The target was a WXG100 family type VII secretion target from Dermacoccus, possibly a single domain of it.

Target sequence: MSSLADDIRAQARVARTVGTSLSTTASNTRTKITTMHWKSTSADFCRQKLTEFTRIMDQRSADAHALAAKIDAHAASVESRVDTIEAIAGLPGRVADAVTGPPAQSRPIPTEAIRGGAAW

Starting minibinder sequence: SVVSRNIPTEETPDHVSERETTVDENGNITIELRIRKKGRKKPILKRTVTINASDGTVTSTITPEDDD

Nothing was measured: all structures and effects on binding were computed predictions.

## Trial 1

The starting binder, the first reference, received p.Lys37Leu, p.Ile44Val and p.Asp68Glu. Lys37 had grazed target Ser42, Ile44 had rested on target Cys46, and Asp68 had contacted target Met36 and His37. Predicted affinity decreased sharply. The variant could not be placed reliably on the target, leaving the cause unresolved.

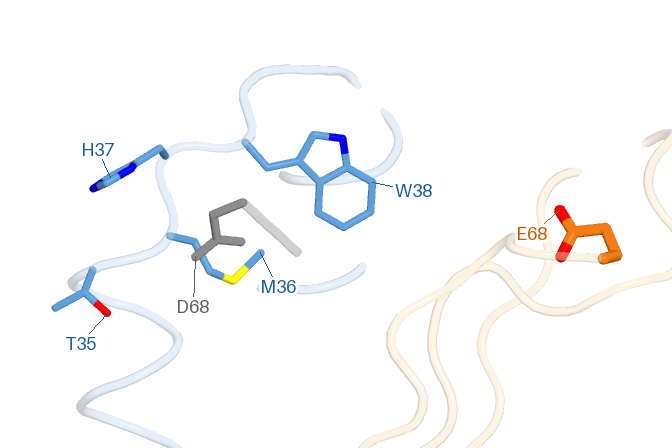
Binder p.Asp68Glu, overlaid on the reference pose, with the old side chain gray, the new one orange, and target Thr35, Met36, His37 and Trp38 blue. Each close-up shows one of several predicted models, with close polar atoms joined by dashes; only those that persist from model to model count as bonds in the text.

## Trial 2

Next came p.Glu10Asp and p.Ile51Val. Binder Glu10 had formed a salt bridge with target Lys49, near the target's like-charged Glu52, while Ile51 had touched target Val18. The pair was predicted to diminish binding. No dependable pose emerged, but both mutations shortened a side chain, perhaps putting its partner out of reach.

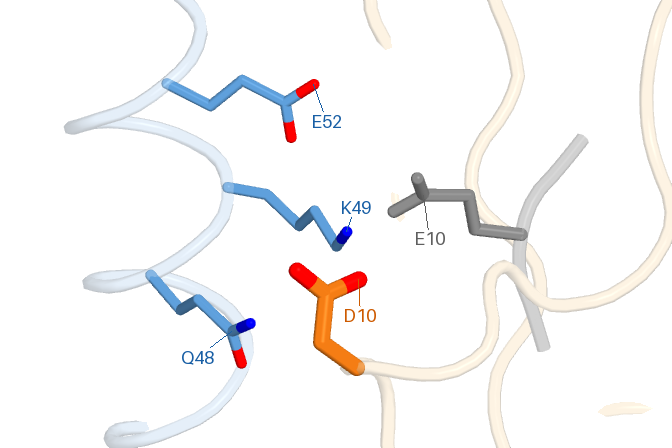
Binder p.Glu10Asp, overlaid on the reference pose, with target Gln48, Lys49 and Glu52.

## Trial 3

This trial combined p.Asp55Thr and p.Pro64Tyr. Binder Asp55 had brushed target Val14 and Thr17, and Pro64 had lacked a consistent partner. Predicted affinity increased greatly, and the variant became the reference.

Thr55 remained peripheral, whereas Tyr64 lay against target Met36 and Trp38. Binder Leu45 also reached that tryptophan, and Asp67 gained a hydrogen bond to target Ser40. An aromatic ring plausibly suited this hydrophobic patch, although removing the charge at position 55 may also have helped.

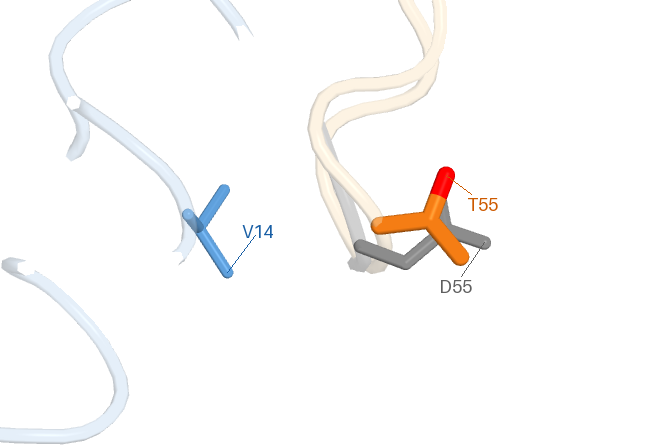
Binder p.Asp55Thr with target Val14.

## Trial 4

The mutations p.Ile51Pro and p.Thr55Arg replaced a strand residue touching target Val18 and a loop residue skimming target Val14 and Thr17. A large predicted loss followed, with no reliable pose. Proline lacks a backbone amide hydrogen and may have disrupted the strand, though its effect was not separated from the arginine's.

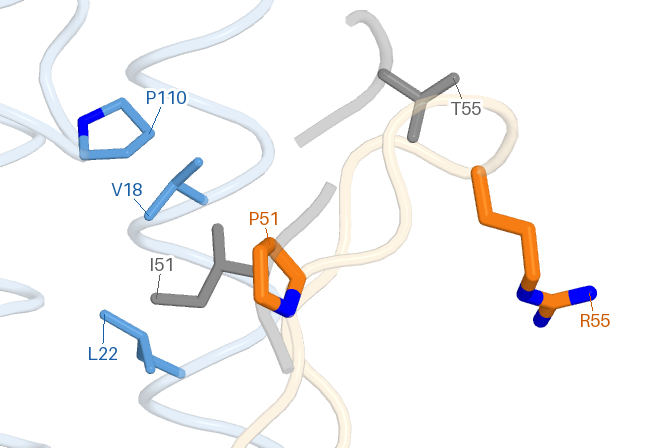
Binder p.Ile51Pro and p.Thr55Arg, overlaid on the reference pose, with target Val18, Leu22 and Pro110.

## Trial 5

Before p.Thr12Val and p.Asp67Glu, binder Thr12 had leaned on target Phe45, and Asp67 had hydrogen-bonded to target Ser40 and Ser42. The variant was far inferior by the score. Val12 retained its partner, but Glu67 bonded only to Ser40, and binder Asp68 lost its hold on that serine. The longer acid may have disturbed the tail's polar network, though these modest changes hardly explained so large a drop.

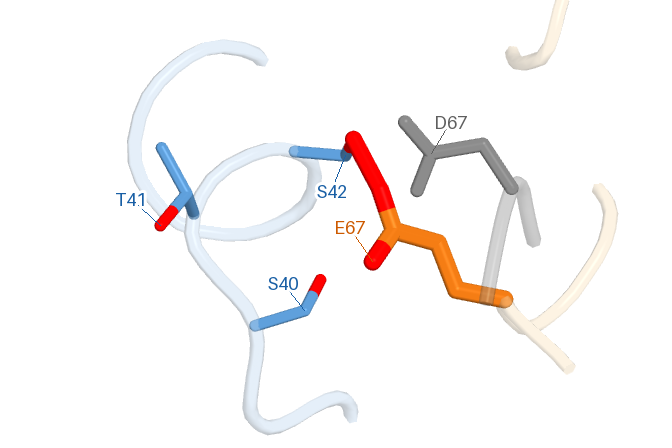
Binder p.Asp67Glu with target Ser40, Thr41 and Ser42.

## Trial 6

Here p.Thr12Glu accompanied p.Arg47Met. Binder Thr12 had contacted target Phe45, while Arg47 had hydrogen-bonded to target Thr29 and lain against target Leu50 and Phe53. The mutations were predicted to stabilize the complex, and both were carried forward.

Glu12 stayed on Phe45. Met47 gave up the hydrogen bond but kept the arginine's neighbors and added target Met57. A flexible, uncharged chain probably suited this largely nonpolar surface, although neither mutation was tested alone.

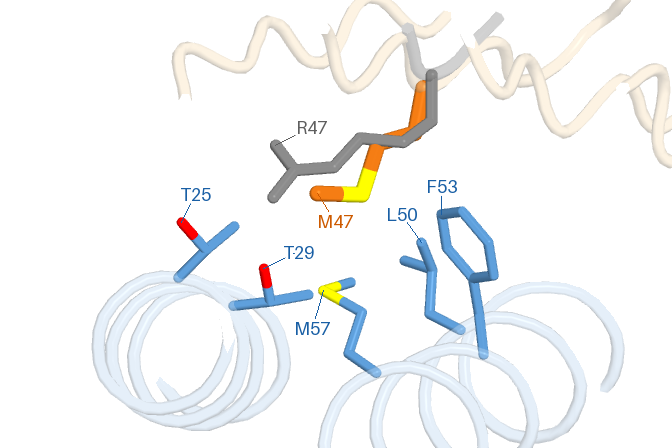
Binder p.Arg47Met with target Thr29, Leu50, Phe53 and Met57.

## Trial 7

The next pair was p.Arg19His and p.Thr55Asp. Binder Arg19 had rested on target Phe53 and Ile56, with Thr55 at the fringe of target Val14 and Thr17. Predicted affinity decreased steeply. His19 made no lasting contact, Asp55 stayed marginal, and binder Ile51 left target Leu22. Histidine may have lacked arginine's reach, and the restored negative charge may have added a cost.

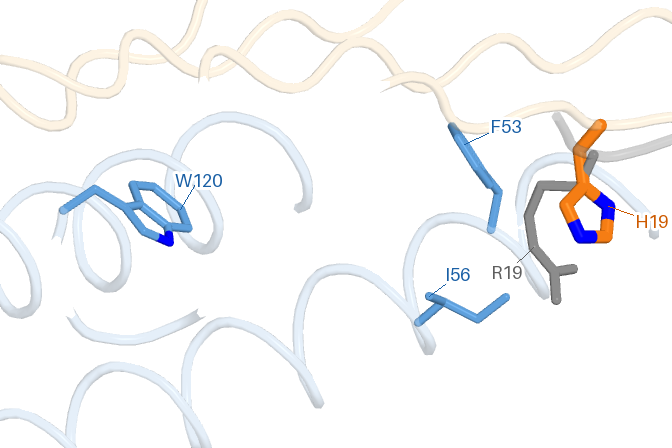
Binder p.Arg19His with target Phe53, Ile56 and Trp120.

## Trial 8

This variant carried p.Ser17Gln, p.Arg19Met and p.Ile29Ala. Binder Ser17 had touched target Lys49, Arg19 had met target Phe53 and Ile56, and Ile29 had no regular partner. The result was a predicted loss. Met19 kept only Phe53, Gln17 scarcely reached Lys49, and binder Glu10 lost its salt bridge to that lysine. Thinner packing and the missing charge pair were both plausible causes.

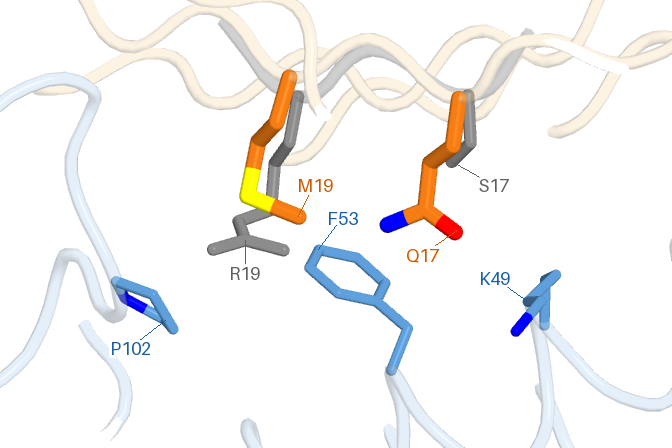
Binder p.Arg19Met and p.Ser17Gln with target Lys49, Phe53 and Pro102, the old binder overlaid on the new pose.

## Trial 9

The mutations p.Arg19Gly and p.Val58Glu replaced the arginine on target Phe53 and Ile56 and a valine on target Ser21 and Leu22. By the score, this design was inferior. Glu58 hydrogen-bonded to target Thr25 but left Leu22, Gly19 had no stable contact, and binder Val49 parted from Phe53. The new bond apparently could not offset the lost nonpolar packing.

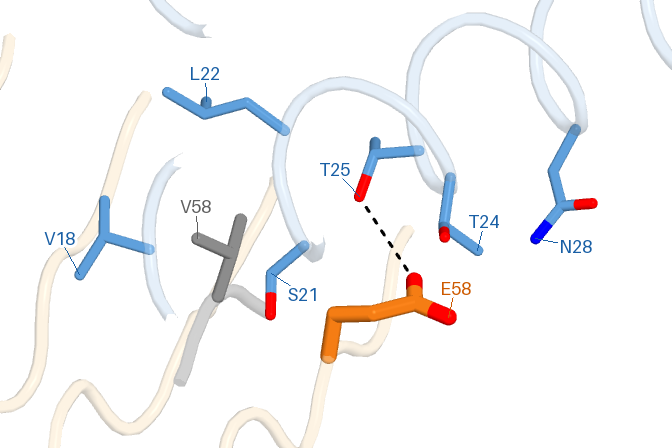
Binder p.Val58Glu with target Ser21, Leu22 and Thr25.

## Trial 10

Together, p.Glu12Pro, p.Met47Ile and p.Ile51Met altered separate parts of the interface. On the target, Phe45 had met binder Glu12; Thr29, Leu50, Phe53 and Met57 had met binder Met47; and Val18 and Leu22 had met binder Ile51. The combination was predicted to destabilize the complex severely.

Pro12 lost contact, Ile47 kept only Leu50 and Phe53, and Met51 merely grazed Val18. The binder's Glu10 salt bridge also vanished. A proline-distorted strand and isoleucine's shorter reach could both have contributed.

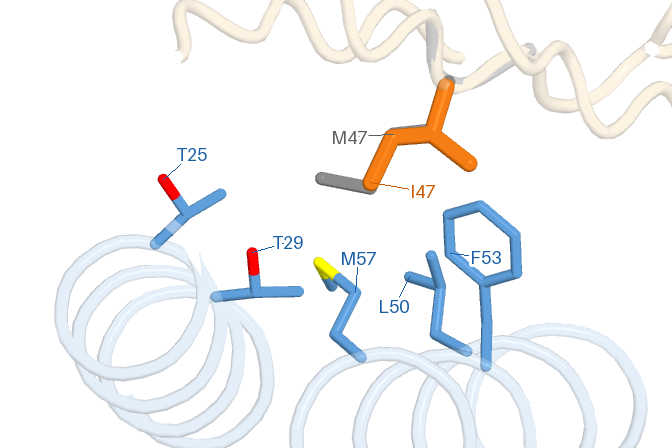
Binder p.Met47Ile with target Thr29, Leu50, Phe53 and Met57.

## Trial 11

This trial paired p.His15Leu with p.Arg19Phe. Binder His15 had hydrogen-bonded to target Ser42 and touched target Phe45, while Arg19 had covered target Phe53 and Ile56. Predicted affinity decreased. Both replacements kept those neighbors, but the pose shifted, and the hydrogen bond and the binder's Glu10 salt bridge disappeared. Hydrophobic contact alone seemed a poor substitute for these polar interactions.

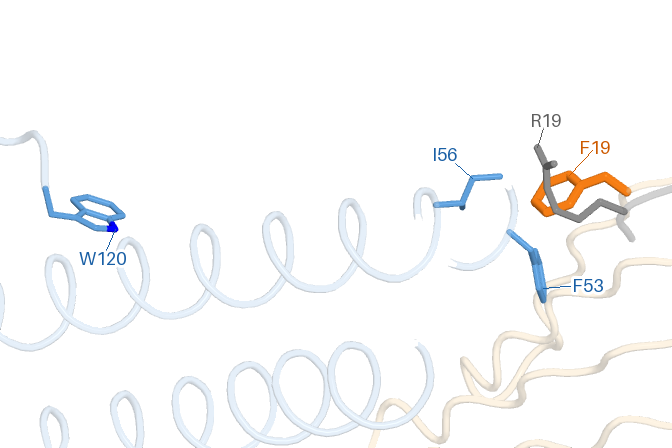
Binder p.Arg19Phe with target Phe53, Ile56 and Trp120.

## Trial 12

The reference next received p.Ile35Val, p.Ser54Lys and p.Glu65Asp. Binder Ile35 had sat against target Phe45, Cys46 and Lys49, Ser54 had brushed target Val14, and the Glu65 backbone had hydrogen-bonded to target Trp38. The set was predicted to boost binding, and this design became the reference.

Val35 kept the same partners, Lys54 reached target Pro108, and Asp65 had no persistent contact. Binder Tyr64 gained a hydrogen bond to target Ser40 and contact with Cys46. The smaller valine may have let nearby residues settle, but credit could not be assigned to one mutation.

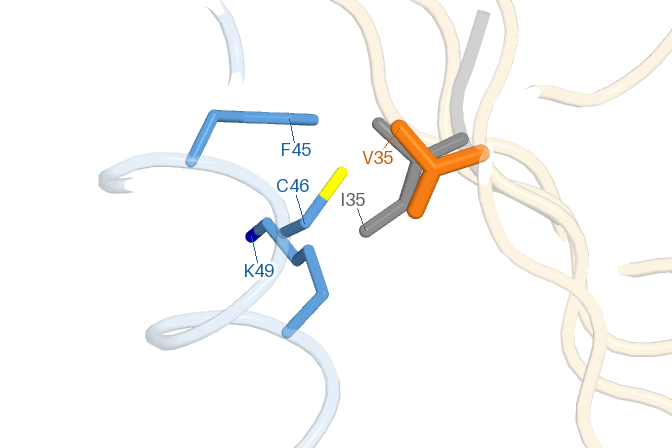
Binder p.Ile35Val with target Phe45, Cys46 and Lys49.

## Trial 13

Before p.Ser4Thr and p.Ile31Arg, binder Ser4 had skimmed target Arg115, and Ile31 had contacted target Phe53 and Trp120. Predicted affinity was essentially unchanged, so the reference stood. Thr4 had no regular partner and Arg31 kept only Trp120, while binder Asp66 gained a hydrogen bond to target Ser42. Gains and losses may have balanced.

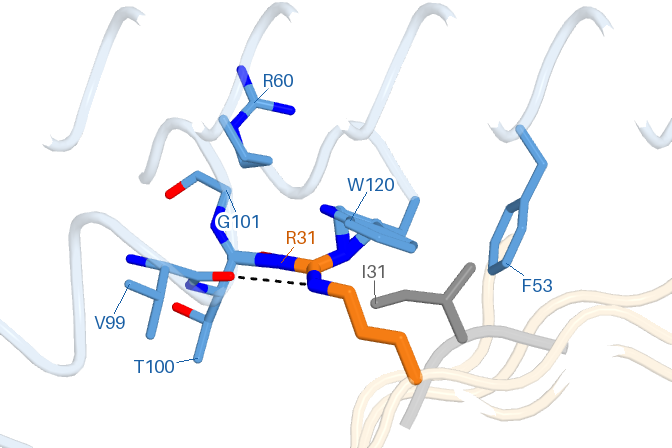
Binder p.Ile31Arg with target Phe53, Arg60 and Trp120.

## Trial 14

Here the mutations were p.Leu33Ile and p.Tyr64Arg. Binder Leu33 had touched target Leu50 and Phe53; Tyr64 had lain on target Met36, Trp38 and Cys46 and bonded to target Ser40. They were predicted to diminish binding.

Ile33 preserved its contacts. Arg64 kept Met36 and Trp38 and hydrogen-bonded to the backbone of target His37, but lost Cys46 and Ser40. Tyrosine's ring and hydroxyl probably fitted better, though altered branching at position 33 could also have mattered.

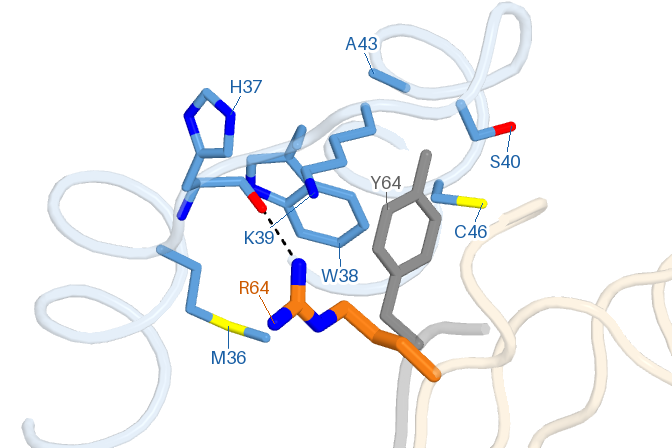
Binder p.Tyr64Arg with target Met36, His37, Trp38, Ser40 and Cys46.

## Trial 15

Larger side chains arrived with p.Glu12Trp, p.Val35Trp and p.Gly56Leu. Binder Glu12 had touched target Phe45, Val35 had met target Phe45, Cys46 and Lys49, and the Gly56 backbone had hydrogen-bonded to target Val18 and Ser21. A predicted loss resulted.

Both tryptophans contacted target Ser42 and Phe45, while Leu56 exchanged the backbone bonds for packing on target Val14, Thr17 and Val18. The pose moved, and the binder lost its Glu10 salt bridge and His15 hydrogen bond. The added bulk probably displaced these interactions.

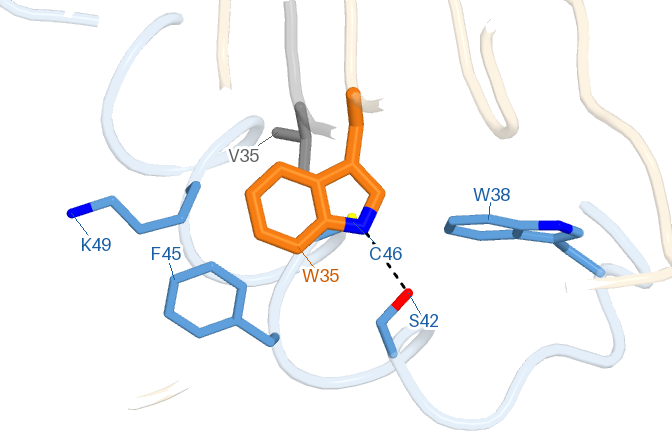
Binder p.Val35Trp with target Ser42, Phe45, Cys46 and Lys49.

## Trial 16

The mutations p.Ile29Val and p.Ile62Val each removed a carbon. In this reference, binder Ile29 had contacted target Thr111 and Ile114, and Ile62 had contacted target Thr29, Lys32 and Met36. The variant was comparable by the score and was not kept. Val29 instead met target Ala96 and Thr100, while Val62 retained Lys32 and Met36, suggesting that both sites tolerated a smaller hydrophobic residue.

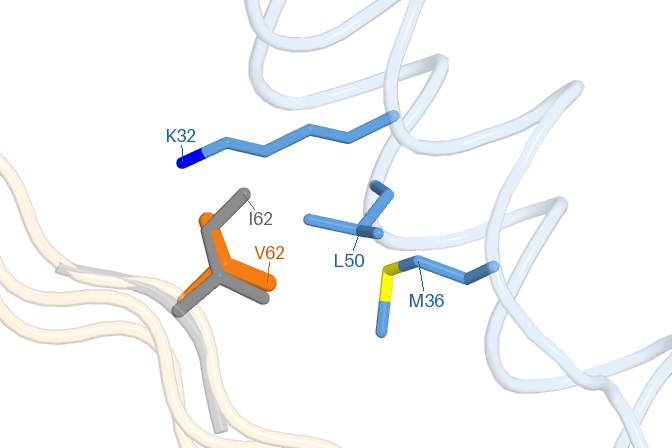
Binder p.Ile62Val with target Lys32, Met36 and Leu50, the old binder overlaid on the new pose.

## Trial 17

Next were p.Val23Phe and p.Thr57Ile. Binder Val23 had rested on target Thr111, and Thr57 had grazed target Thr17 and Ser21. Predicted binding held about level, and the reference remained. Phe23 only brushed target Thr111 and Arg115, and Ile57 stayed as marginal as the threonine. Neither seemed to bury enough surface to matter.

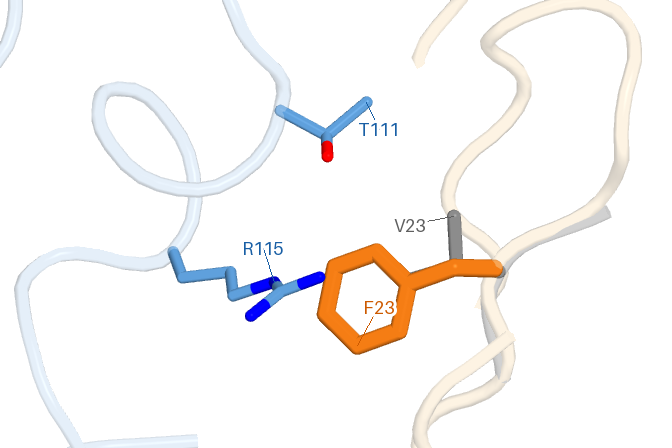
Binder p.Val23Phe with target Thr111 and Arg115.

## Trial 18

Starting residues returned with p.Met47Arg, p.Thr55Asp and p.Tyr64Pro. Binder Met47 had contacted target Thr29, Leu50, Phe53 and Met57; Thr55 had skimmed target Val14 and Thr17; and Tyr64 had engaged target Met36, Trp38, Ser40 and Cys46. The predicted loss was large, and no trustworthy pose was found. This supported the joint value of the replaced residues without ranking them.

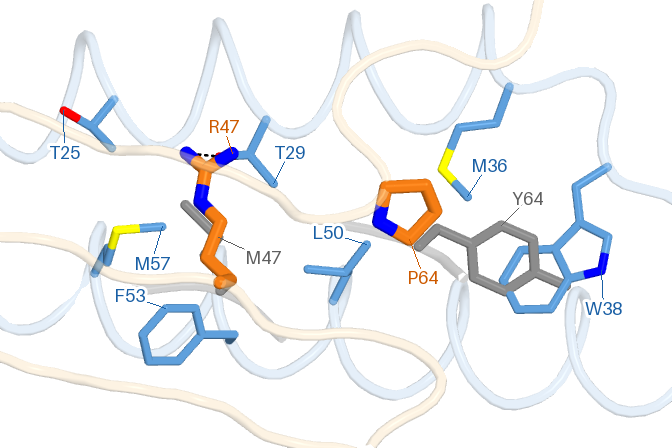
Binder p.Met47Arg and p.Tyr64Pro with target Thr29, Met36, Trp38, Leu50, Phe53 and Met57.

## Trial 19

This trial joined p.Thr55Trp to p.Val58Ser. Binder Thr55 had lightly touched target Val14 and Thr17, and Val58 had sat on target Ser21 and Leu22. Predicted affinity decreased. In a shifted pose, both new residues made only glancing contact, binder Met47 lost target Met57, and binder Val49 lost target Phe53. As in trial 9, a polar residue at position 58 may have cost useful packing, though neither trial isolated it.

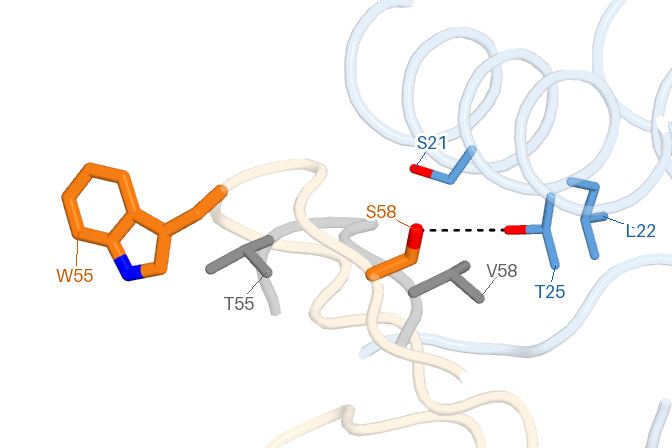
Binder p.Val58Ser and p.Thr55Trp with target Ser21, Leu22 and Thr25.

## What the predictions favored

The best design came from trial 12 and was far superior to the start by the score. It carried p.Thr12Glu, p.Ile35Val, p.Arg47Met, p.Ser54Lys, p.Asp55Thr, p.Pro64Tyr and p.Glu65Asp, and its interface was predicted with confidence.

Final sequence: SVVSRNIPTEEEPDHVSERETTVDENGNITIELRVRKKGRKKPILKMTVTINAKTGTVTSTITYDDDD

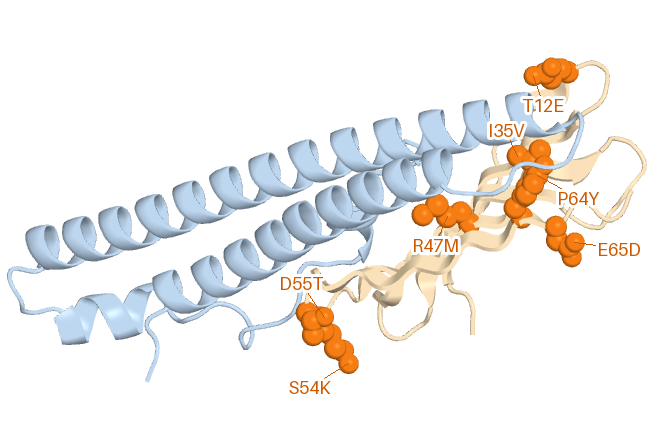
The final complex, with the target pale blue, the binder pale orange, and side chains that differ from the start as orange spheres.

The predictions favored a binder that laid a hydrophobic sheet face against the target's Phe45, Cys46, Leu50, Phe53 and Met57. Binder Leu33, Val35, Ile44, Leu45 and Val49 supplied aliphatic packing, alongside a long, uncharged Met47. Beyond this core, the preferred binder had aromatic Tyr64 on target Met36 and Trp38, and branched nonpolar Ile51 and Val58 on target Val18 and Leu22, respectively.

Favored polar features were binder Glu10 paired with target Lys49, His15 bonded to target Ser42, and an aspartate in the tail bonded to target Ser40. The binder's long Arg19 spanned target Phe53, Ile56 and Trp120, and every variant replacing it fared worse. Binder positions 4, 23, 29, 31, 57 and 62 tolerated some change.

Because mutations always came in groups, the cautions remained inferences. The predictions disfavored proline at binder strand positions 12, 51 and 64, aspartate at 55, polar residues at 58, and added bulk that shifted the pose at the expense of existing hydrogen bonds and the salt bridge.